# A minibinder against D-aminoacyl-tRNA deacylase

Target sequence: MKIIIQRVKKAQVSIEGQIQGKINQGLLLLVGVGPEDQEEDLDYAVRKLVNMRIFSDAEGKMNLSVKDIEGEILSISQFTLFADTKKGNRPAFTGAAKPDMASDFYDAFNQKLAQEVPVQTGIFGADMQVELVNNGPVTIILDTKKR

Starting binder, 72 residues: SDPRVVNTDDGPNIIVFPFPDKDDDDGKYNVLFLIYYDDGRATIVFSKELYTEDELKKMGDENPNIKLVFVN

Here is the predicted structure of the unmutated complex.
Amino acid sequence: MKIIIQRVKKAQVSIEGQIQGKINQGLLLLVGVGPEDQEEDLDYAVRKLVNMRIFSDAEGKMNLSVKDIEGEILSISQFTLFADTKKGNRPAFTGAAKPDMASDFYDAFNQKLAQEVPVQTGIFGADMQVELVNNGPVTIILDTKKR
Amino acid sequence: SDPRVVNTDDGPNIIVFPFPDKDDDDGKYNVLFLIYYDDGRATIVFSKELYTEDELKKMGDENPNIKLVFVN
Repeated sequence: MKIIIQRVKKAQVSIEGQIQGKINQGLLLLVGVGPEDQEEDLDYAVRKLVNMRIFSDAEGKMNLSVKDIEGEILSISQFTLFADTKKGNRPAFTGAAKPDMASDFYDAFNQKLAQEVPVQTGIFGADMQVELVNNGPVTIILDTKKR
Repeated sequence: SDPRVVNTDDGPNIIVFPFPDKDDDDGKYNVLFLIYYDDGRATIVFSKELYTEDELKKMGDENPNIKLVFVN
């Protein structure tokens, strides 16, 4: 499981000028599910994301997690993002996992994550525009296979 | 190992994330662009086109404001 993580002051996803999901301070995630991903990859990713101390405290030190700041998460599937680049009645997917497995694991990941922090998502199959205000910027790559 | 930190405060204006397309295209990538603006805003843009590894490396080498980051 590979996740691109962006620390944000705010972020949103829009479709045809209509906001579908919006967060204040927290994290924007671009989530990729691999064909060998298992539940323990999801559990590891959730644990790292919610506990990572990358937010500044009152003294300007990066001592706080997304939970500590009562932050939010905007989760975007890499699957959803690349769906519009393929033609046909169903979106063709790029990446290491088959569409049905990737969708199920992505939904399970978001459900586990939502138990810890408020989570919003985009809409599948739509031409999405993702906009954010950087906090930093800070960009992090999490790979659950590199522990 | 800890997660890999990619950015700096004085870093490039564009981060390019290539993703391998394994289905039909030999050695080509789908690409995600993370574009930073001077006012602290950013957008995420997808390529509609596929890129070769050589095209991606040339993009990073020729443009000091572009950082190429393979997620693999």

The site was a largely hydrophobic sheet face on the target, including I4, L30 and I141, flanked by L81 and F82. The binder's third strand paired with target V130, L132 and N134. All structures and binding effects here were computed, not measured, and may be mistaken.

Each variant was built on the incumbent, the best design so far, and compared with it. Residues are the binder's unless labelled as the target's.

## The sheet face and nearby loops

F19→D replaced a loop aromatic that lay against target I4, Q78 and F82. The mutation was predicted to compromise affinity, and the variant could not be placed reliably. A carboxylate probably suited this mostly nonpolar patch poorly.

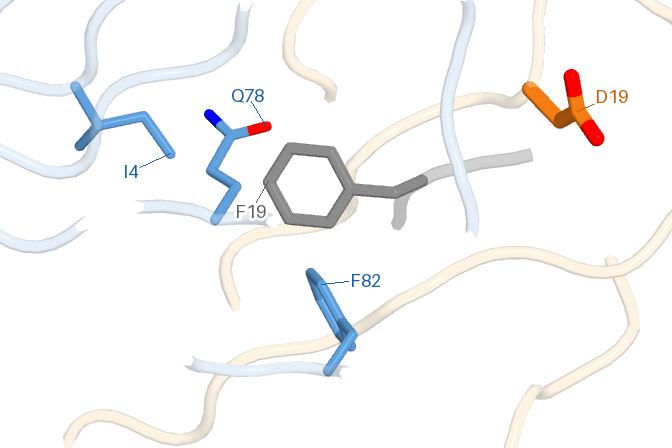
F19→D overlaid on the earlier pose near target I4, Q78 and F82, with the old side chain gray, the new one orange and target residues blue. Throughout, dashed lines are the polar contacts of just the one model drawn; the description keeps to bonds found in a majority of the models.

In D23→E + L32→A + A42→R, D23 had grazed target F93, L32 had contacted target L30, and A42 had met target L132 through both backbone and side chain. Recognition was expected to deteriorate. No dependable pose emerged; lost leucine packing or crowding by arginine could have been responsible.

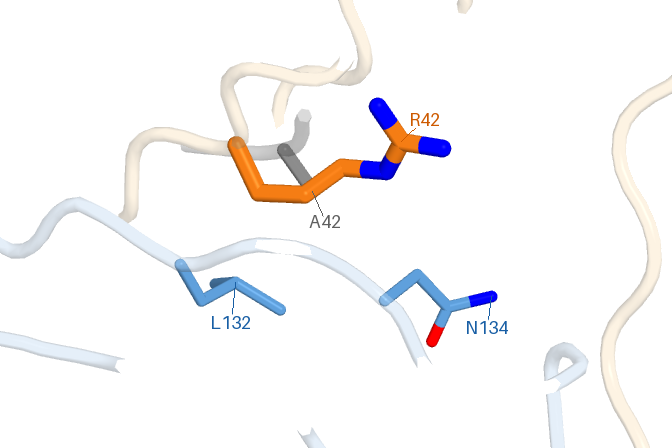
A42→R beside target L132 and N134.

D9→E + L34→F changed residues with marginal contacts, D9 to target G136 and P137, and L34 to target Q6, L132 and T139. Applied to the incumbent, the pair was binding-neutral in the model. E9 made no lasting contact, while F34 reached target I4 and L30, suggesting room for a larger hydrophobe.

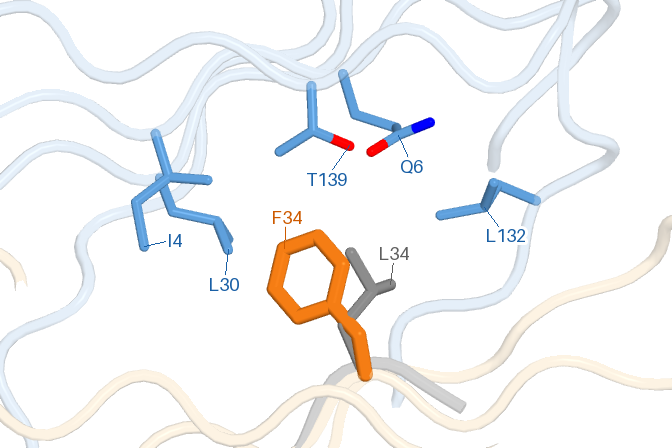
L34→F among target I4, Q6, L30, L132 and T139.

P20→E altered a loop residue with no persistent target contact. The mutation spared predicted affinity. Glutamate also stayed clear of the target, which probably explained the tolerance, although Y36 lost its hydrogen bond to target T139.

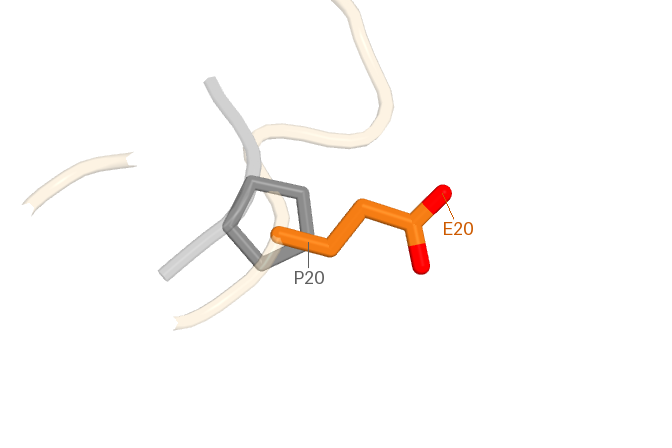
P20→E, with no target residue near enough to draw.

Before R41→I + N72→G, R41 had brushed target L132, V133 and N134, and N72 had brushed target K2 and K146. Modelled recognition deteriorated, and the pose became uncertain. Such faint original contacts did not explain the loss.

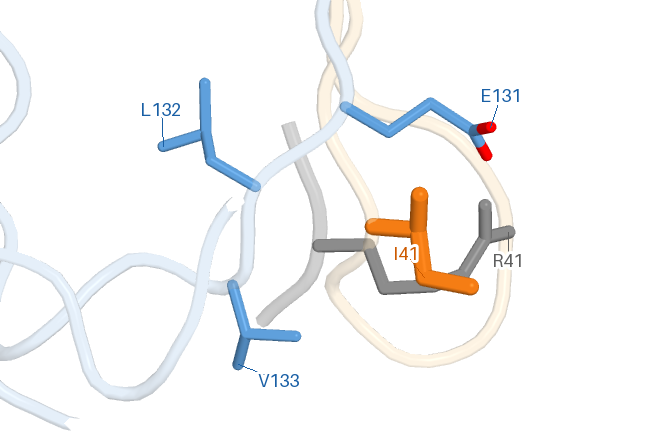
R41→I next to target E131, L132 and V133.

R4→Q + L34→N + I44→E involved R4, backbone-bonded to target I141, the lightly engaged L34, and I44, which paired with target V130 and nestled among target L30, V130 and L132. The set was predicted to disfavor binding and gave no trustworthy pose. Polar groups on the hydrophobic face were a plausible cause, though no mutation was isolated.

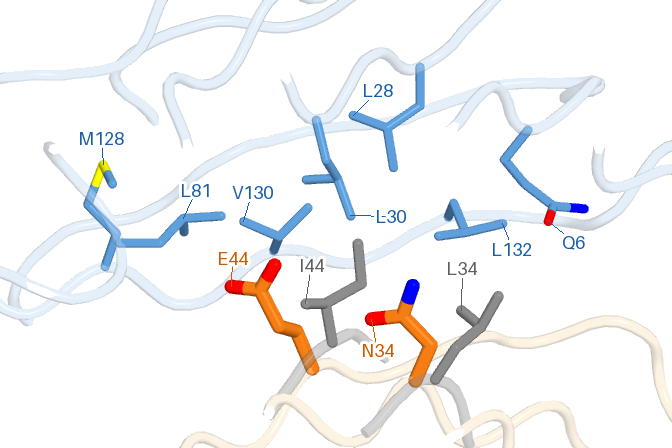
I44→E and L34→N overlaid on the earlier pose, near target Q6, L30, V130 and L132.

T8→H replaced a loop threonine that only skimmed target P137. The mutation boosted computed affinity and became the incumbent. Histidine rested against target P137 and T139 and hydrogen-bonded to the latter, while Y36 lost that bond. The ring's combination of surface and polarity apparently suited this rim.

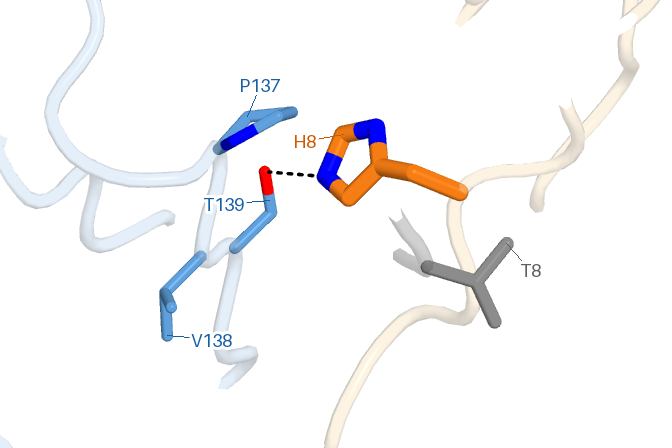
T8→H beside target P137, V138 and T139.

## Around target L81 and F82

F46→Q removed a third-strand aromatic that, in the new incumbent, contacted target I76. Recognition was predicted to continue essentially unaltered. Glutamine merely grazed target T80, and contacts from L32 to target L30 and V71 to target I4 disappeared. The phenylalanine had seemingly contributed little.

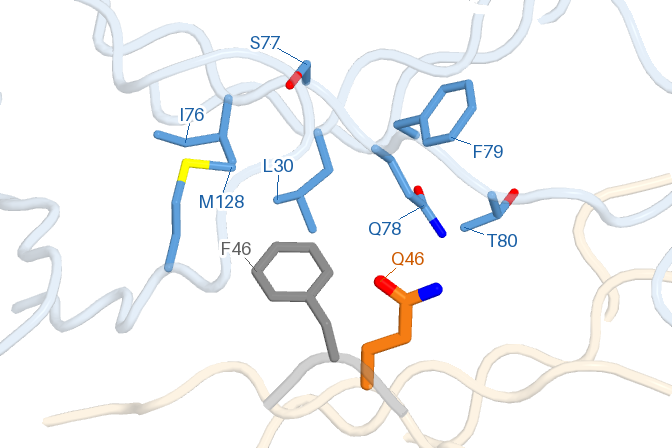
F46→Q near target I76, Q78 and T80.

N30→P + A42→G + F46→P changed that same F46, along with N30, which brushed target F79, and A42, still against target L132. Applied to the incumbent, the trio strongly favored predicted binding and was carried forward.

The binder shifted. P30 met target F82 and A92, P46 met target L81 and F82, and G42 kept the backbone bond to target L132. L32 gained target L81 and F82, and L34 gained target Q6, while P3 left target M52 and L142 and R4 lost its bond to target I141. Compact residues may have let the binder settle around target L81 and F82, but individual credit could not be assigned.

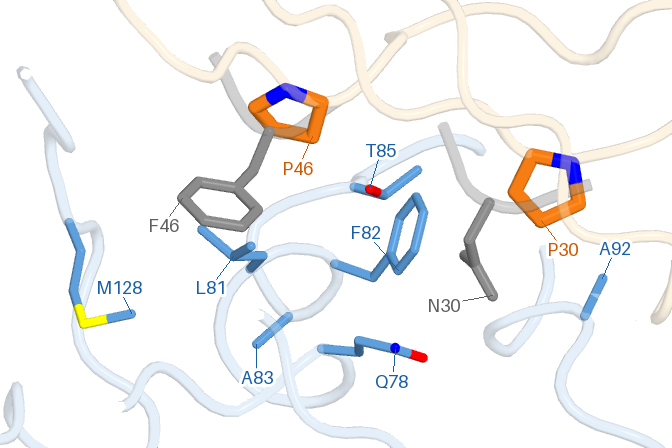
F46→P and N30→P around target L81, F82 and A92.

V31→P altered a second-strand residue in faint contact with target F82. The mutation severely compromised predicted affinity, leaving the binder without a reliable placement. Proline lacks an amide hydrogen and may have distorted the strand carrying L32 and L34.

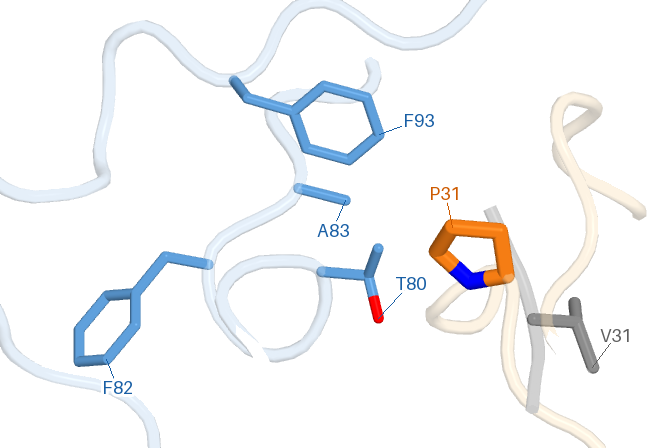
V31→P near target T80, F82, A83 and F93.

## The F19 loop and the paired strands

In D21→Y + V71→Y, D21 had skimmed the target's A92–G95 loop, and V71 had rested on target K2, I4 and I141. Modelled recognition stayed about the same.

In a shifted pose, Y21 hydrogen-bonded to the backbone of target M1, K2, G32 and G34 and also lay against target V33, G95 and A96. Y71 kept valine's contacts and bonded to target Q78, which F19 left as it gained target F93. The richer contacts brought no evident advantage.

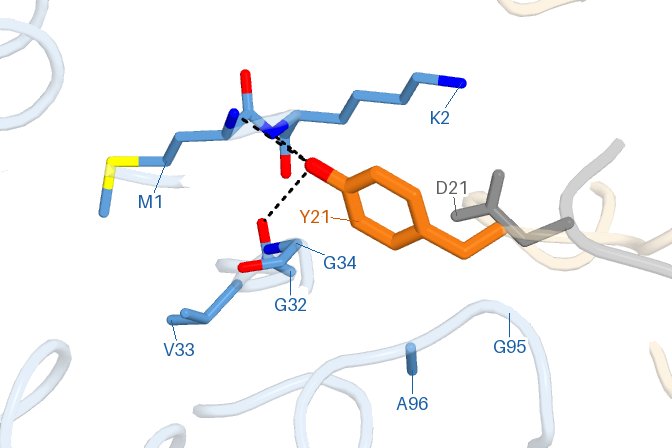
D21→Y near target M1, K2, G32, G34 and G95, with the old binder overlaid on the new pose.

F19→D was tried again, with F19 now against target Q78 and F82. On this incumbent, it strongly disfavored computed binding. The pose moved, aspartate found no stable partner, and L34 lost target L132, although Y36 gained a hydrogen bond to target Q6. The ring probably served as an anchor.

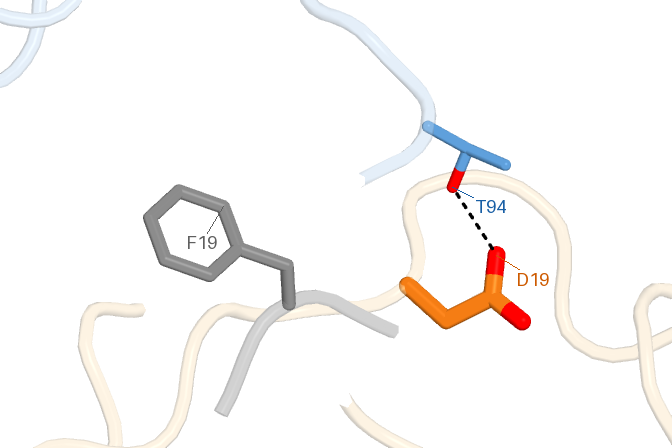
F19→D near target T94, with the old binder overlaid on the new pose.

D23→K + I44→V combined a loop residue lacking lasting contacts with the strand residue set among target L30, V130 and L132. The mutations boosted predicted affinity and entered the incumbent. K23 formed a backbone-mediated hydrogen bond to target T94, and K22 gained target F93. V44 retained only target V130, including the strand pairing. Better seating of the loop may have helped, though neither mutation was tested alone.

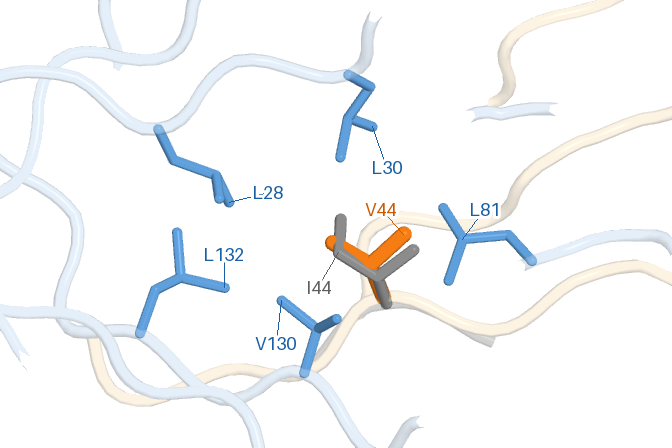
I44→V among target L28, L30, L81, V130 and L132.

Before K22→L + D24→T, K22 had contacted target F93 and bonded through backbone to target T94, whereas D24 had no regular partner. Recognition was expected to remain much as before. L22 lay against target G95 and A96, perhaps offsetting the lost contacts, and T24 just reached target A92.

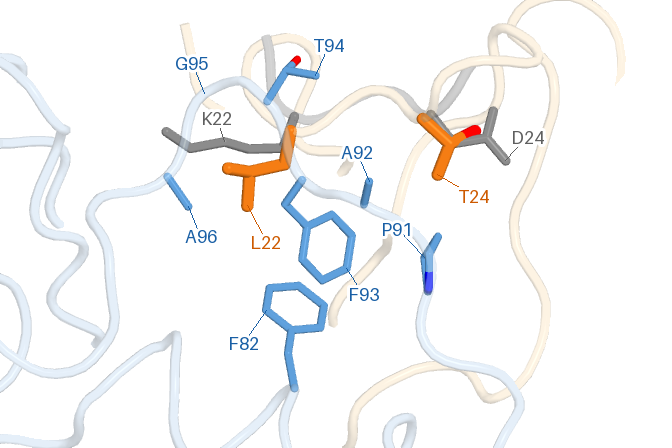
K22→L and D24→T along the target's P91–A96 loop.

I15→L + F19→D + K22→L altered that same K22, plus I15, against target P137, and F19, against target Q78, F82 and F93. Together they disfavored binding in the prediction.

The pose shifted: L15 met target T139, D19 formed a salt bridge with target K2, and L22 contacted target F93 and A96. P3 and R4 regained the contacts lost earlier, while Y36 left target P137. Given the previous F19→D results, the missing ring was the likeliest cause, despite the salt bridge.

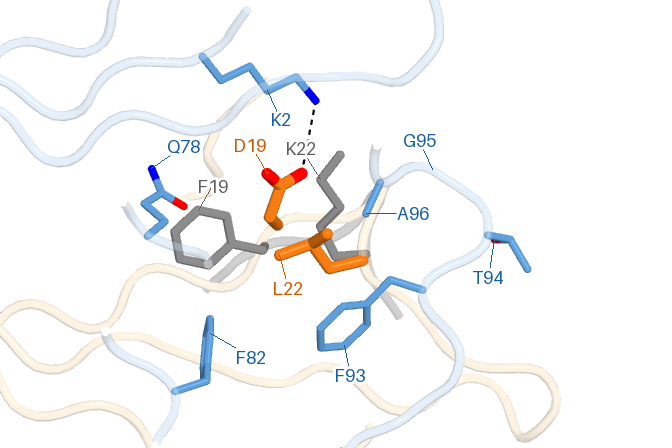
K22→L and F19→D near target K2, Q78, F82, F93 and A96.

In L32→I + T43→R, L32 had rested on target L81 and F82, and T43 had hydrogen-bonded to the backbone of target V130. The pair spared computed affinity. I32 kept leucine's partners and, like V44, gained target L30, while R43 only brushed target V130, E131 and L132. Added packing may have balanced the lost bond.

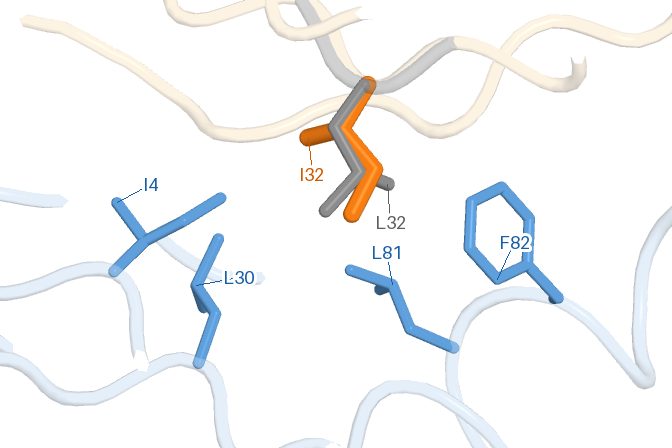
L32→I among target I4, L30, L81 and F82.

## What the target wants

The best design carried T8→H, D23→K, N30→P, A42→G, I44→V and F46→P. It was predicted to bind far better than the starting binder, with a confidently modelled interface.

Final sequence: SDPRVVNHDDGPNIIVFPFPDKKDDDGKYPVLFLIYYDDGRGTVVPSKELYTEDELKKMGDENPNIKLVFVN

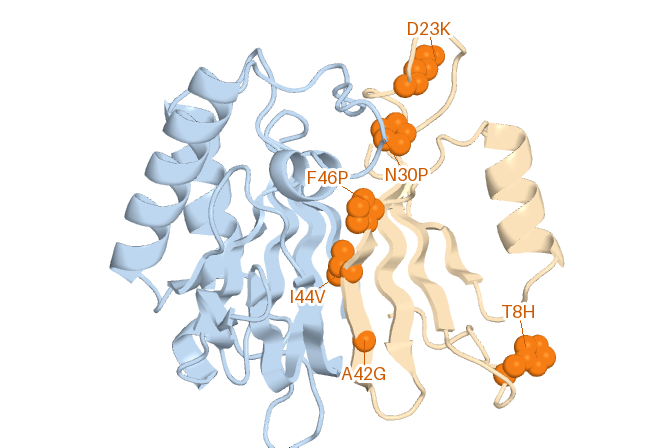
The final complex, with the target pale blue, the binder pale orange and the side chains changed from the start as orange spheres.

The predictions favored nonpolar coverage of target L81 and F82 by P46 and L32, with F19 and P30 also meeting target F82; isoleucine was tolerated at 32. F17, V69 and V71 covered target I141, and L34 met target Q6 and L132. The third strand paired with target N134, L132 and V130 through G40 and the compact G42 and V44, while K22 and K23 held target T94. Histidine was favored at 8, although its contacts were not prominent in the final model.

The clearest things to avoid were aspartate at 19 and proline at 31. Charged residues at 42 or 44, alanine at 32 and asparagine at 34 were also suspect, though tried only in combinations. Extra contacts alone did not guarantee better predicted binding.